Side-chain recognition between an antibody and FAM13B

A phenylalanine lies among arginines, a lysine and glutamines on a helical face of human FAM13B, an aromatic ring in largely polar company. The binder modelled against this face is an antibody Fv. All structures and binding effects described here are predictions, and none is a measurement.

Target sequence: IPLDELQQGGHPDNEVPFIVRHVVDYIEEHGGLEQQGLFQVNGNAETVEWLRQRYDSGEEVDLVKEADVPSAISLLRFFLQELPEPVIPGSLHIHLMQLSQDYNNEDEFGRKLRFLLQQLPPVNYSLLKFLCRFLANVASHHEEIWSANSLAAVFGPDVFHIYTDVEDMKEQEIVSRIMAGLLENYYEFF

Starting antibody: VH: QVQLVESGGGVVQPGRSLRLSCTASGFTFSSYGMHWVRQAPAKGLEWVATIWYEGYMKYYADSVKGRFTFSRDNSQDTLYLQLNSLRPEDTAVYYCARDQYPDYWVPQAFDIWGQGTMVTVSS VL: AIRMTQSPSSFSASTGDRVTITCRASQDIRSYVAWYQQKSGKAPKFLIYAASTLQSGVPSRFSGSGSGTDFTLTINSLQSEDFATYYCQQYYIFPLTFGQGTRVEIT

The two are predicted to dock like this:
């Protein structure tokens, strides 16, 4: 279901799809965000699919009673993966890949990235901002510098719909660099 | 020689529309980002809109967003600015300007400017 | 939006004078600043980009400096053709914004 259809409520506090807000709030309240590897554990596939069907039908879901943190994370990731258009639309990918030309010029890299974010549809921007705030908060609960990098590696493909391909590892590198940059510098970009 | 020529200005009543054109010559138009800048009588310069060379990345000033539409026809080396729901405060000379570098999609300086076309919105 | 504030708004000068115009940004814009010259009834003319880089064909008496929030345009020995209004512009972030202009007049 397209993001703009999911956002038809129009209220500022409801800028992101309910399923995303609900799942993220659950993870923040009930997850041990200090745990190493939390985002690499798969939820039970049957539980995740059952919860997904209930959200899609508009049924009321009690995540405390019916889910666990790995299942909530899997549900969030599947939501991002199943969008008809990625959060970062394909129309922007050519220019995003060109950011690799500016790896050694942080000012220009950041400036170009900011201009591309300004091209996002409002609903995509709101979802990206919300997701990055969540992930940046998760990264801040770890002492390790590459926890932002590890979160970027996990969620970058889901946000761009660009997954590992033998053909072009350069795309994965720039996706990870962009996502890590957004998480490490959240307030500069949002 | 490199040249930009605006046209389509005139005197109109508030609420009406105009379409401005900018015709380019002397350079590879399809490689450059382009801008509209306006200047109210006896006032400074105000950026209005930007369109990049592929034609789909566009940015607008808040004062015109939703009312003005910027487009380009790379086969005719021509820019268009559709001015809808015109207001007295839109009265200005409108300049088109070229972004400095070919194949760029973020702003640089504006290196070539047209002569401008006057839009007057009054009852 | 980033405000660009020029000073002075105008001043008088004589041929041969050293002229300095300042431009202050409301936030750090690195060096993403351009300068333009505009004579009465004419389109602006591009002078400087990246705060300090002269465009090809611009006389060497023009120079720019600064970074962050404070920028200057200097005309080292004012010529008769330099009496005009000068604008700074930031191109760091949309919306793109110009300073209000500084008019250099004949004494």
């Amino acid at each position: 279901i397209p993001l703009d259809e999911l956002q038809q409520g129009g209220h500022p506090d409801n800028e992101v799809p309910f399923i995303v807000r609900h799942v993220v709030d659950y993870i923040e309240e009930h997850g041990g965000l200090e745990q190493q590897g939390l985002f690499q554990v798969n939820g039970n596939a049957e539980t995740v699919e059952w919860l997904r069907q209930r959200y899609d039908s508009g049924e009321e879901v009690d995540l405390v009673k019916e889910a666990d943190v790995p299942s909530a994370i899997s549900l969030l990731r599947f939501f991002l993966q199943e969008l008809p258009e990625p959060v970062i639309p394909g129309s922007l990918h050519i220019h995003l890949m060109q950011l690799s030309q500016d790896y050694n010029n942080e000012d220009e890299f950041g400036r170009k990235l900011r201009f591309l974010l300004q091209q996002l549809p409002p609903v995509n921007y709101s979802l990206l901002k919300f997701l990055c705030r969540f992930l940046a908060n998760v990264a801040s609960h770890h002492e390790e510098i590459w926890s932002a990098n590890s979160l970027a590696a996990v969620f970058g493909p889901d946000v761009f719909h660009i997954y590992t391909d033998v053909e072009d590892m350069k795309e994965q590198e720039i996706v990870s660099r962009i996502m890590a940059g957004l998480l490490e510098n959240y307030y500069e970009f949002f | 020689q490199v040249q930009l020529v605006e046209s389509g200005g005139g005197v109109v009543q508030p609420g009406r529309s105009l379409r401005l054109s900018c015709t380019a010559s002397g350079f590879t138009f399809s490689s450059y980002g382009m801008h509209w800048v306006r200047q109210a009588p006896a006032k400074g310069l105000e950026w209005v809109a930007t369109i990049w060379y592929e034609g789909y990345m566009k940015y607008y000033a808040d004062s015109v967003k939703g009312r003005f539409t910027f487009s380009r026809d790379n086969s005719q080396d021509t820019l268009y600015l559709q001015l809808n729901s015109l207001r007295p405060e839109d009265t200005a000379v409108y300049y088109c300007a070229r972004d400095q570098y070919p194949d760029y999609w973020v702003p640089q300086a504006f290196d070539i400017w047209g002569q401008g076309t006057m839009v007057t919105v009054s009852s | 939006a980033i405000r660009m504030t020029q000073s002075p708004s105008s001043f008088s000068a004589s041929t041969g004078d050293r002229v300095t115009i300042t431009c202050r940004a409301s936030q750090d814009i690195r060096s993403y600043v351009a300068w333009y010259q505009q004579k009465s009834g004419k389109a602006p003319k591009f002078l400087i980009y990246a705060a300090s880089t002269l465009q090809s064909g611009v006389p060497s008496r023009f120079s720019g400096s600064g970074s962050g929030t404070d920028f200057t345009l200097t005309i080292n020995s004012l010529q008769s053709e330099d009496f005009a209004t000068y604008y700074c512009q930031q191109y760091y972030i949309f919306p793109l914004t110009f300073g209000q202009g500084t008019r250099v007049e004949i004494t």

Numbering runs sequentially along each chain, not by an antibody scheme. Each design is made from, and compared with, the best so far, called the parent.

The first design is heavy-chain Glu54Ser/light-chain Arg30Lys. Glu54 hydrogen-bonds to target His95, and Arg30 forms salt bridges with target Asp107 and Glu188. Predicted engagement is comparable to that of the parent, which stays. Ser54 has no steady partner, and Lys30 rests against Asp107 without either bridge. New hydrogen bonds, from heavy-chain Tyr56 and Tyr104 to target Ser91 and Glu108 respectively, may compensate.

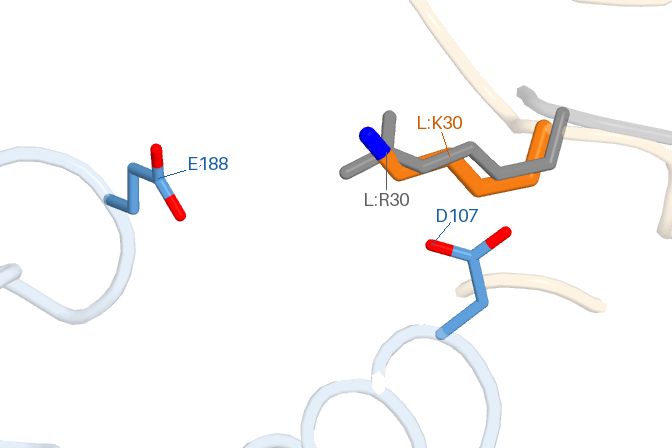
Light-chain Arg30Lys, with the old side chain gray, the new one orange, and target Asp107 and Glu188 blue. Throughout, dashed lines are the polar contacts of just the one model drawn; a bond that most other predictions lack is treated as absent in the text.

Heavy-chain Glu54Tyr/Tyr104Lys replaces the same glutamate and a tyrosine that grazes target Glu108 and Lys112. In predicted binding, this is a step backward from the parent. The antibody cannot be placed reliably, so contacts offer no explanation and neither edit can be singled out.

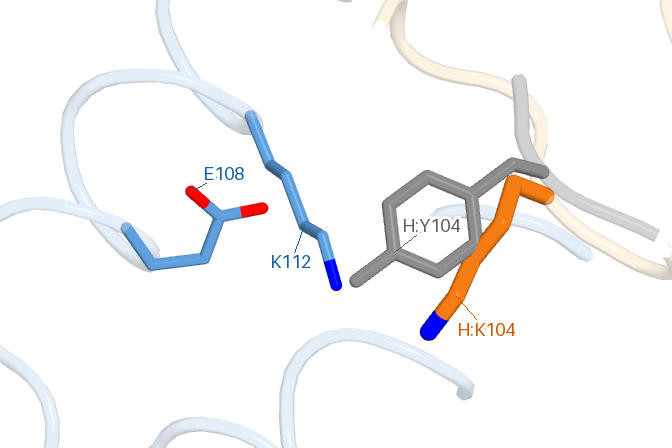
Heavy-chain Tyr104Lys with target Glu108 and Lys112.

Heavy-chain Glu54Asp/Met57Asn shortens the acid bonded to target His95 and replaces a methionine lying against His95 and Gln119. Computed binding is higher, and this design becomes the parent. Asp54 holds no steady contact and Asn57 only brushes the methionine's partners, while heavy-chain Trp105 gains contact with Gln119 and heavy-chain Val106 loses target Arg111. Smaller polar residues may suit this polar patch, but the contacts do not clearly explain the gain.

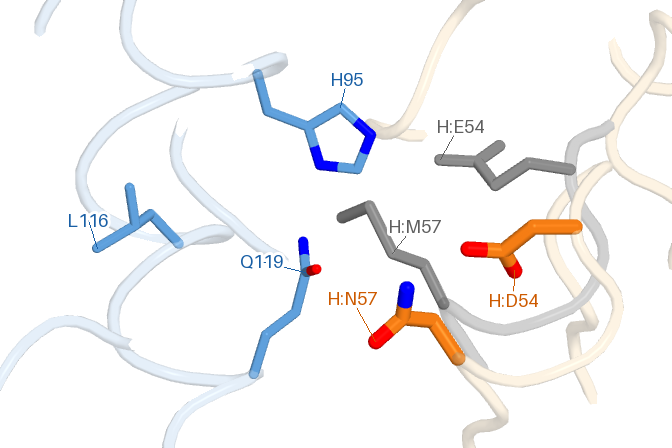
Heavy-chain Glu54Asp/Met57Asn with target His95, Leu116 and Gln119.

Heavy-chain Asn57Met/light-chain Tyr91His restores the methionine beside target His95 and Gln119 and changes a tyrosine whose backbone hydrogen-bonds to target Arg111. The pair greatly decreases predicted affinity, leaving no dependable pose. Since the starting antibody docks with methionine, suspicion falls on His91, though that edit is not tested alone.

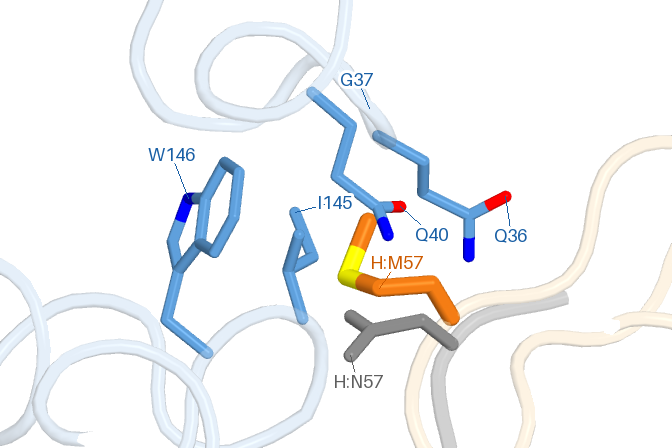
Heavy-chain Asn57Met, with the parent overlaid on the new pose, near target Gln36, Gln40, Ile145 and Trp146.

Heavy-chain Val106Trp enlarges a residue seated against target Lys112 and Phe115, the site's phenylalanine. Binding is predicted to be much weaker than the parent's. No convincing placement emerges, plausibly because an indole is too bulky for the space.

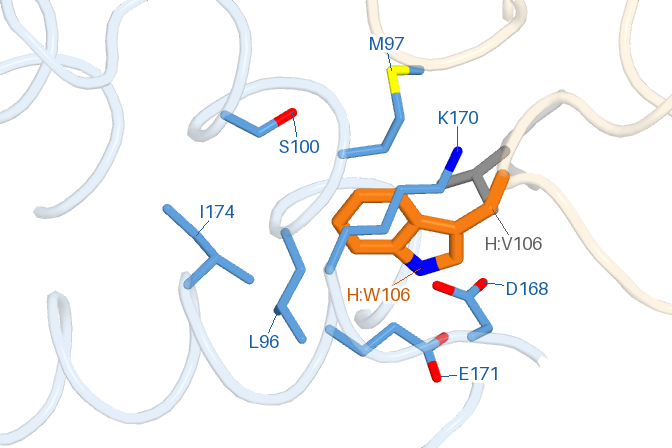
Heavy-chain Val106Trp, with the parent overlaid on the new pose, near target Leu96, Met97, Lys170 and Ile174.

Heavy-chain Asn57Ser trims a side chain in slight contact with target His95 and Gln119. The modelled design underperforms the parent. Serine skims the same residues, but contacts shift elsewhere: heavy-chain Tyr53 and Trp105 gain hydrogen bonds to target Gln98 and His95 respectively, while Trp105 loses its packing against Gln119 and light-chain Phe94 its packing against target Gln118. Asparagine may help seat the antibody along these last two glutamines.

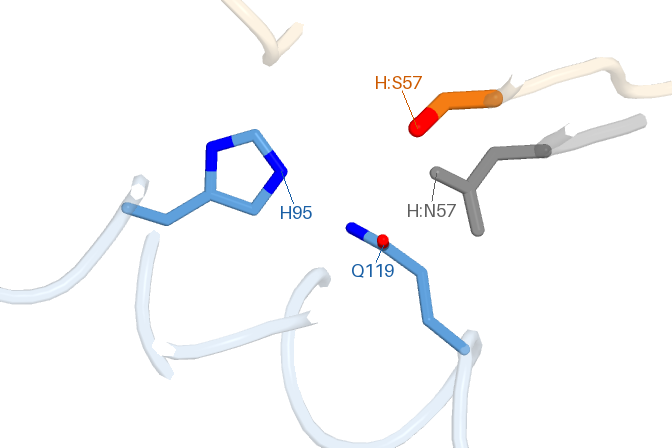
Heavy-chain Asn57Ser with target His95 and Gln119.

Light-chain Tyr32Asn replaces a ring that lies against target Asp107, Glu108 and Arg111 and hydrogen-bonds to both the backbone and side chain of Glu108. Predicted engagement is sharply reduced, and the pose is uncertain. Asparagine is probably too short to supply either the ring's surface or the hydroxyl's reach.

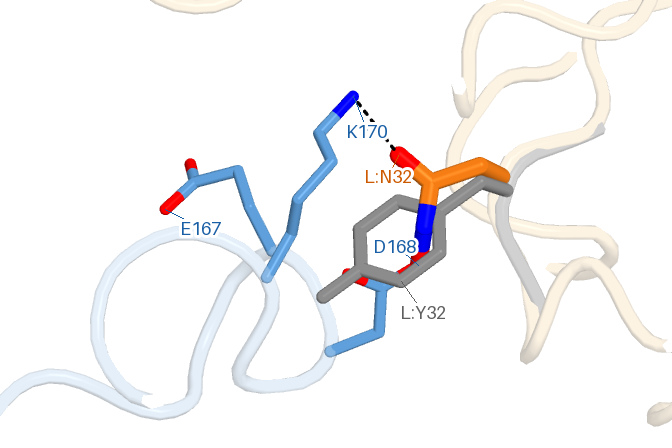
Light-chain Tyr32Asn, with the parent overlaid on the new pose, near target Glu167, Asp168 and Lys170.

Light-chain Arg30Asp reverses a charge that pairs with target Asp107 and Glu188 but also lies near target Arg114. In computed binding, it is a long step backward, with no trustworthy pose. Repulsion by the two acids is the likely cause. Lysine is tolerated here in the first design without the bridges, so the sign of the charge may matter more than exact pairing.

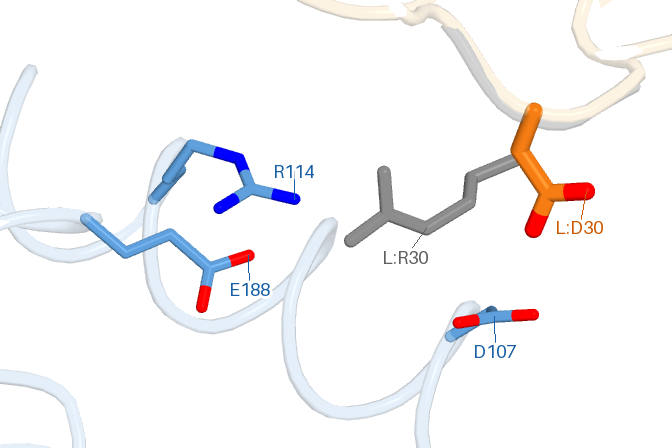
Light-chain Arg30Asp with target Asp107, Arg114 and Glu188.

Heavy-chain Val106Ala shrinks the residue resting on target Lys112 and Phe115. Predicted binding is higher, and the edit is carried forward. Alanine only grazes target Arg111, Lys112 and Phe115, and heavy-chain Trp105 loses target Gln119, but heavy-chain Tyr104 now hydrogen-bonds to Glu108 and Lys112 of the target. Taken with the tryptophan result, this suggests that a small residue lets the loop settle and its neighbors engage.

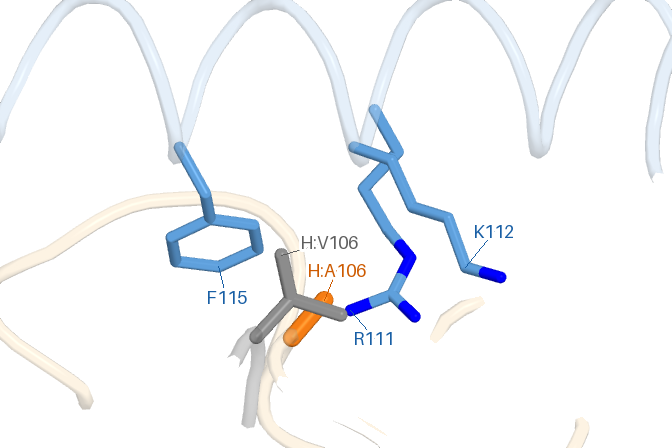
Heavy-chain Val106Ala with target Arg111, Lys112 and Phe115.

Light-chain Tyr91Trp/Phe94His exchanges two rings. Tyr91 bonds through its backbone to target Arg111, while Phe94 lies against target Phe115 and Gln118 and makes a backbone hydrogen bond to the latter. Introducing both greatly lowers expected affinity, and the complex is poorly defined. Crowding at position 91 or lost hydrophobic surface at 94 could be responsible.

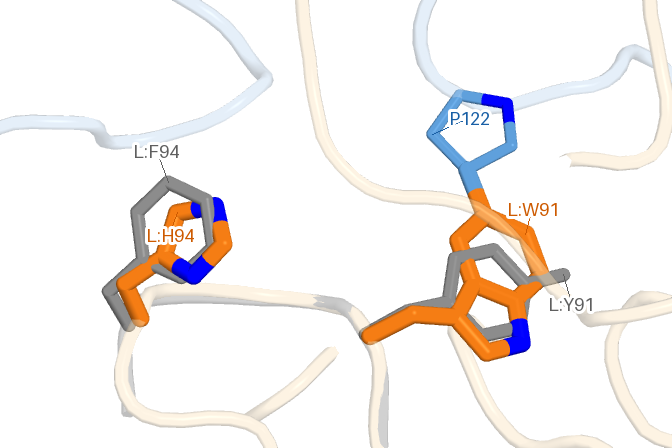
Light-chain Tyr91Trp/Phe94His, with the parent overlaid on the new pose, near target Pro122.

Light-chain Ile93Glu/Phe94Tyr puts an acid where isoleucine touches target Arg114 and Gln118, and adds a hydroxyl to the ring beside target Phe115. Binding is predicted to improve, giving a new parent. Glu93 forms a salt bridge with Arg114, and Tyr94 keeps the phenylalanine's contacts. Among other shifts, light-chain Arg30 no longer sits close to Arg114, and heavy-chain Trp52 meets target Leu116. The new charge pair is a plausible cause, although the edits are not separated.

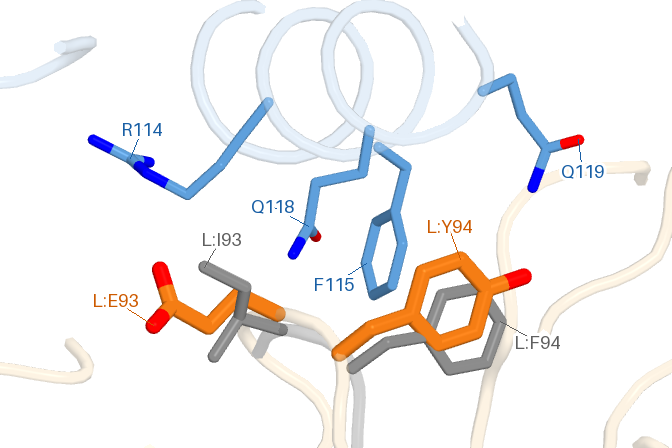
Light-chain Ile93Glu/Phe94Tyr with target Arg114, Phe115, Gln118 and Gln119.

Light-chain Tyr91Asp/Tyr94Asn puts small polar residues in place of the tyrosine bonded to target Arg111 and the one against target Phe115 and Gln118. The modelled design falls far short of the parent. Asp91 keeps the backbone bond, but Asn94 scarcely reaches Phe115 and loses Gln118. Heavy-chain Trp52 and Tyr59 now contact Phe115, while Trp52 leaves target Leu116 and Gln119. Lost aromatic packing at 94 probably contributes, and Asp91 may carry its own cost.

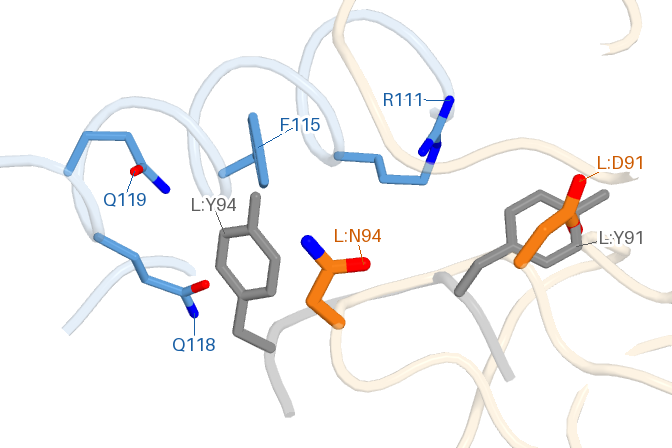
Light-chain Tyr91Asp/Tyr94Asn with target Arg111, Phe115, Gln118 and Gln119.

Heavy-chain Pro107Ala/light-chain Glu93Ile changes a proline that touches target Phe115 and bonds through its backbone to target Arg111, along with the acid paired with target Arg114. Predicted engagement is greatly reduced, with no reliable placement. Earlier parents dock with Ile93, which hints that proline's packing and rigidity matter, though the two effects are entangled.

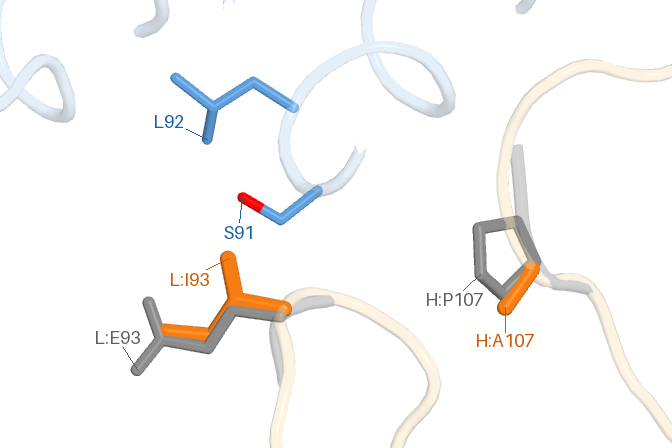
Heavy-chain Pro107Ala/light-chain Glu93Ile, with the parent overlaid on the new pose, near target Ser91 and Leu92.

Heavy-chain Trp105Thr/light-chain Tyr32Lys alters a ring in each chain. Trp105 lies against target His95, Lys112 and Leu116 and hydrogen-bonds to Gln98, while Tyr32 touches target Asp107 and Arg111 and bonds to Glu108. In predicted binding, this is a large step backward, and the pose is unresolved. Losing either broad aromatic surface could account for it.

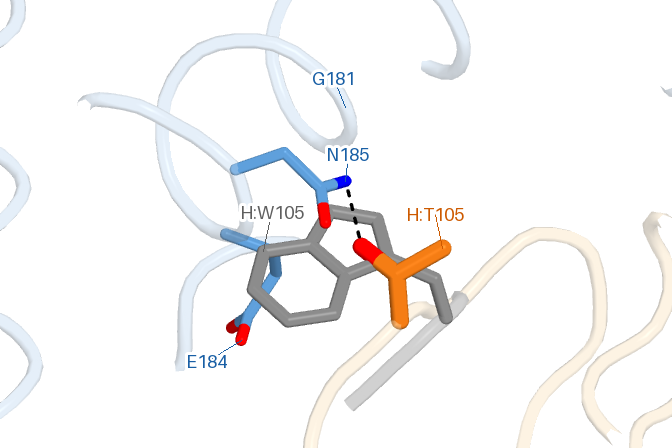
Heavy-chain Trp105Thr, with the parent overlaid on the new pose, near target Gly181, Glu184 and Asn185.

The best design overall carries heavy-chain Glu54Asp/Met57Asn/Val106Ala and light-chain Ile93Glu/Phe94Tyr. Its predicted binding ranks far above that of the start. In its confidently modelled interface, heavy-chain Asp54 does hydrogen-bond to target His95, and heavy-chain Asn57 rests against target Gln119.

Its sequence: VH: QVQLVESGGGVVQPGRSLRLSCTASGFTFSSYGMHWVRQAPAKGLEWVATIWYDGYNKYYADSVKGRFTFSRDNSQDTLYLQLNSLRPEDTAVYYCARDQYPDYWAPQAFDIWGQGTMVTVSS VL: AIRMTQSPSSFSASTGDRVTITCRASQDIRSYVAWYQQKSGKAPKFLIYAASTLQSGVPSRFSGSGSGTDFTLTINSLQSEDFATYYCQQYYEYPLTFGQGTRVEIT

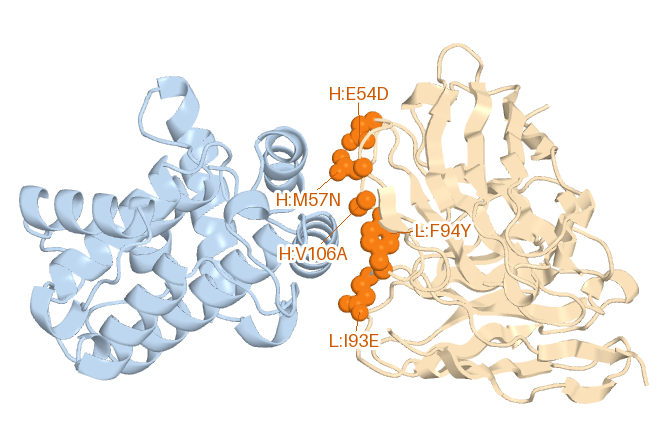
The whole final complex, with the target pale blue, the antibody pale orange and the side chains that differ from the start as orange spheres.

The predictions favor a binder that covers this face with rings and matches the charges beside them. Heavy-chain Pro107 and a tyrosine or phenylalanine at light-chain 94 meet target Phe115. Heavy-chain Trp105 spans target His95, Lys112 and Leu116, and light-chain Tyr32 and heavy-chain Tyr104 hold target Glu108. Light-chain Tyr91 is best kept beside target Arg111, though it is only ever changed in pairs. Light-chain 30 favors a positive charge toward target Asp107 and Glu188, and the best design offers an acid at light-chain 93 to target Arg114. On the heavy chain, the predictions prefer alanine at 106 and the compact polar pair Asp54 and Asn57. They disfavor bulk at heavy-chain 106, serine at heavy-chain 57, an acid at light-chain 30, and small polar replacements for the interface rings.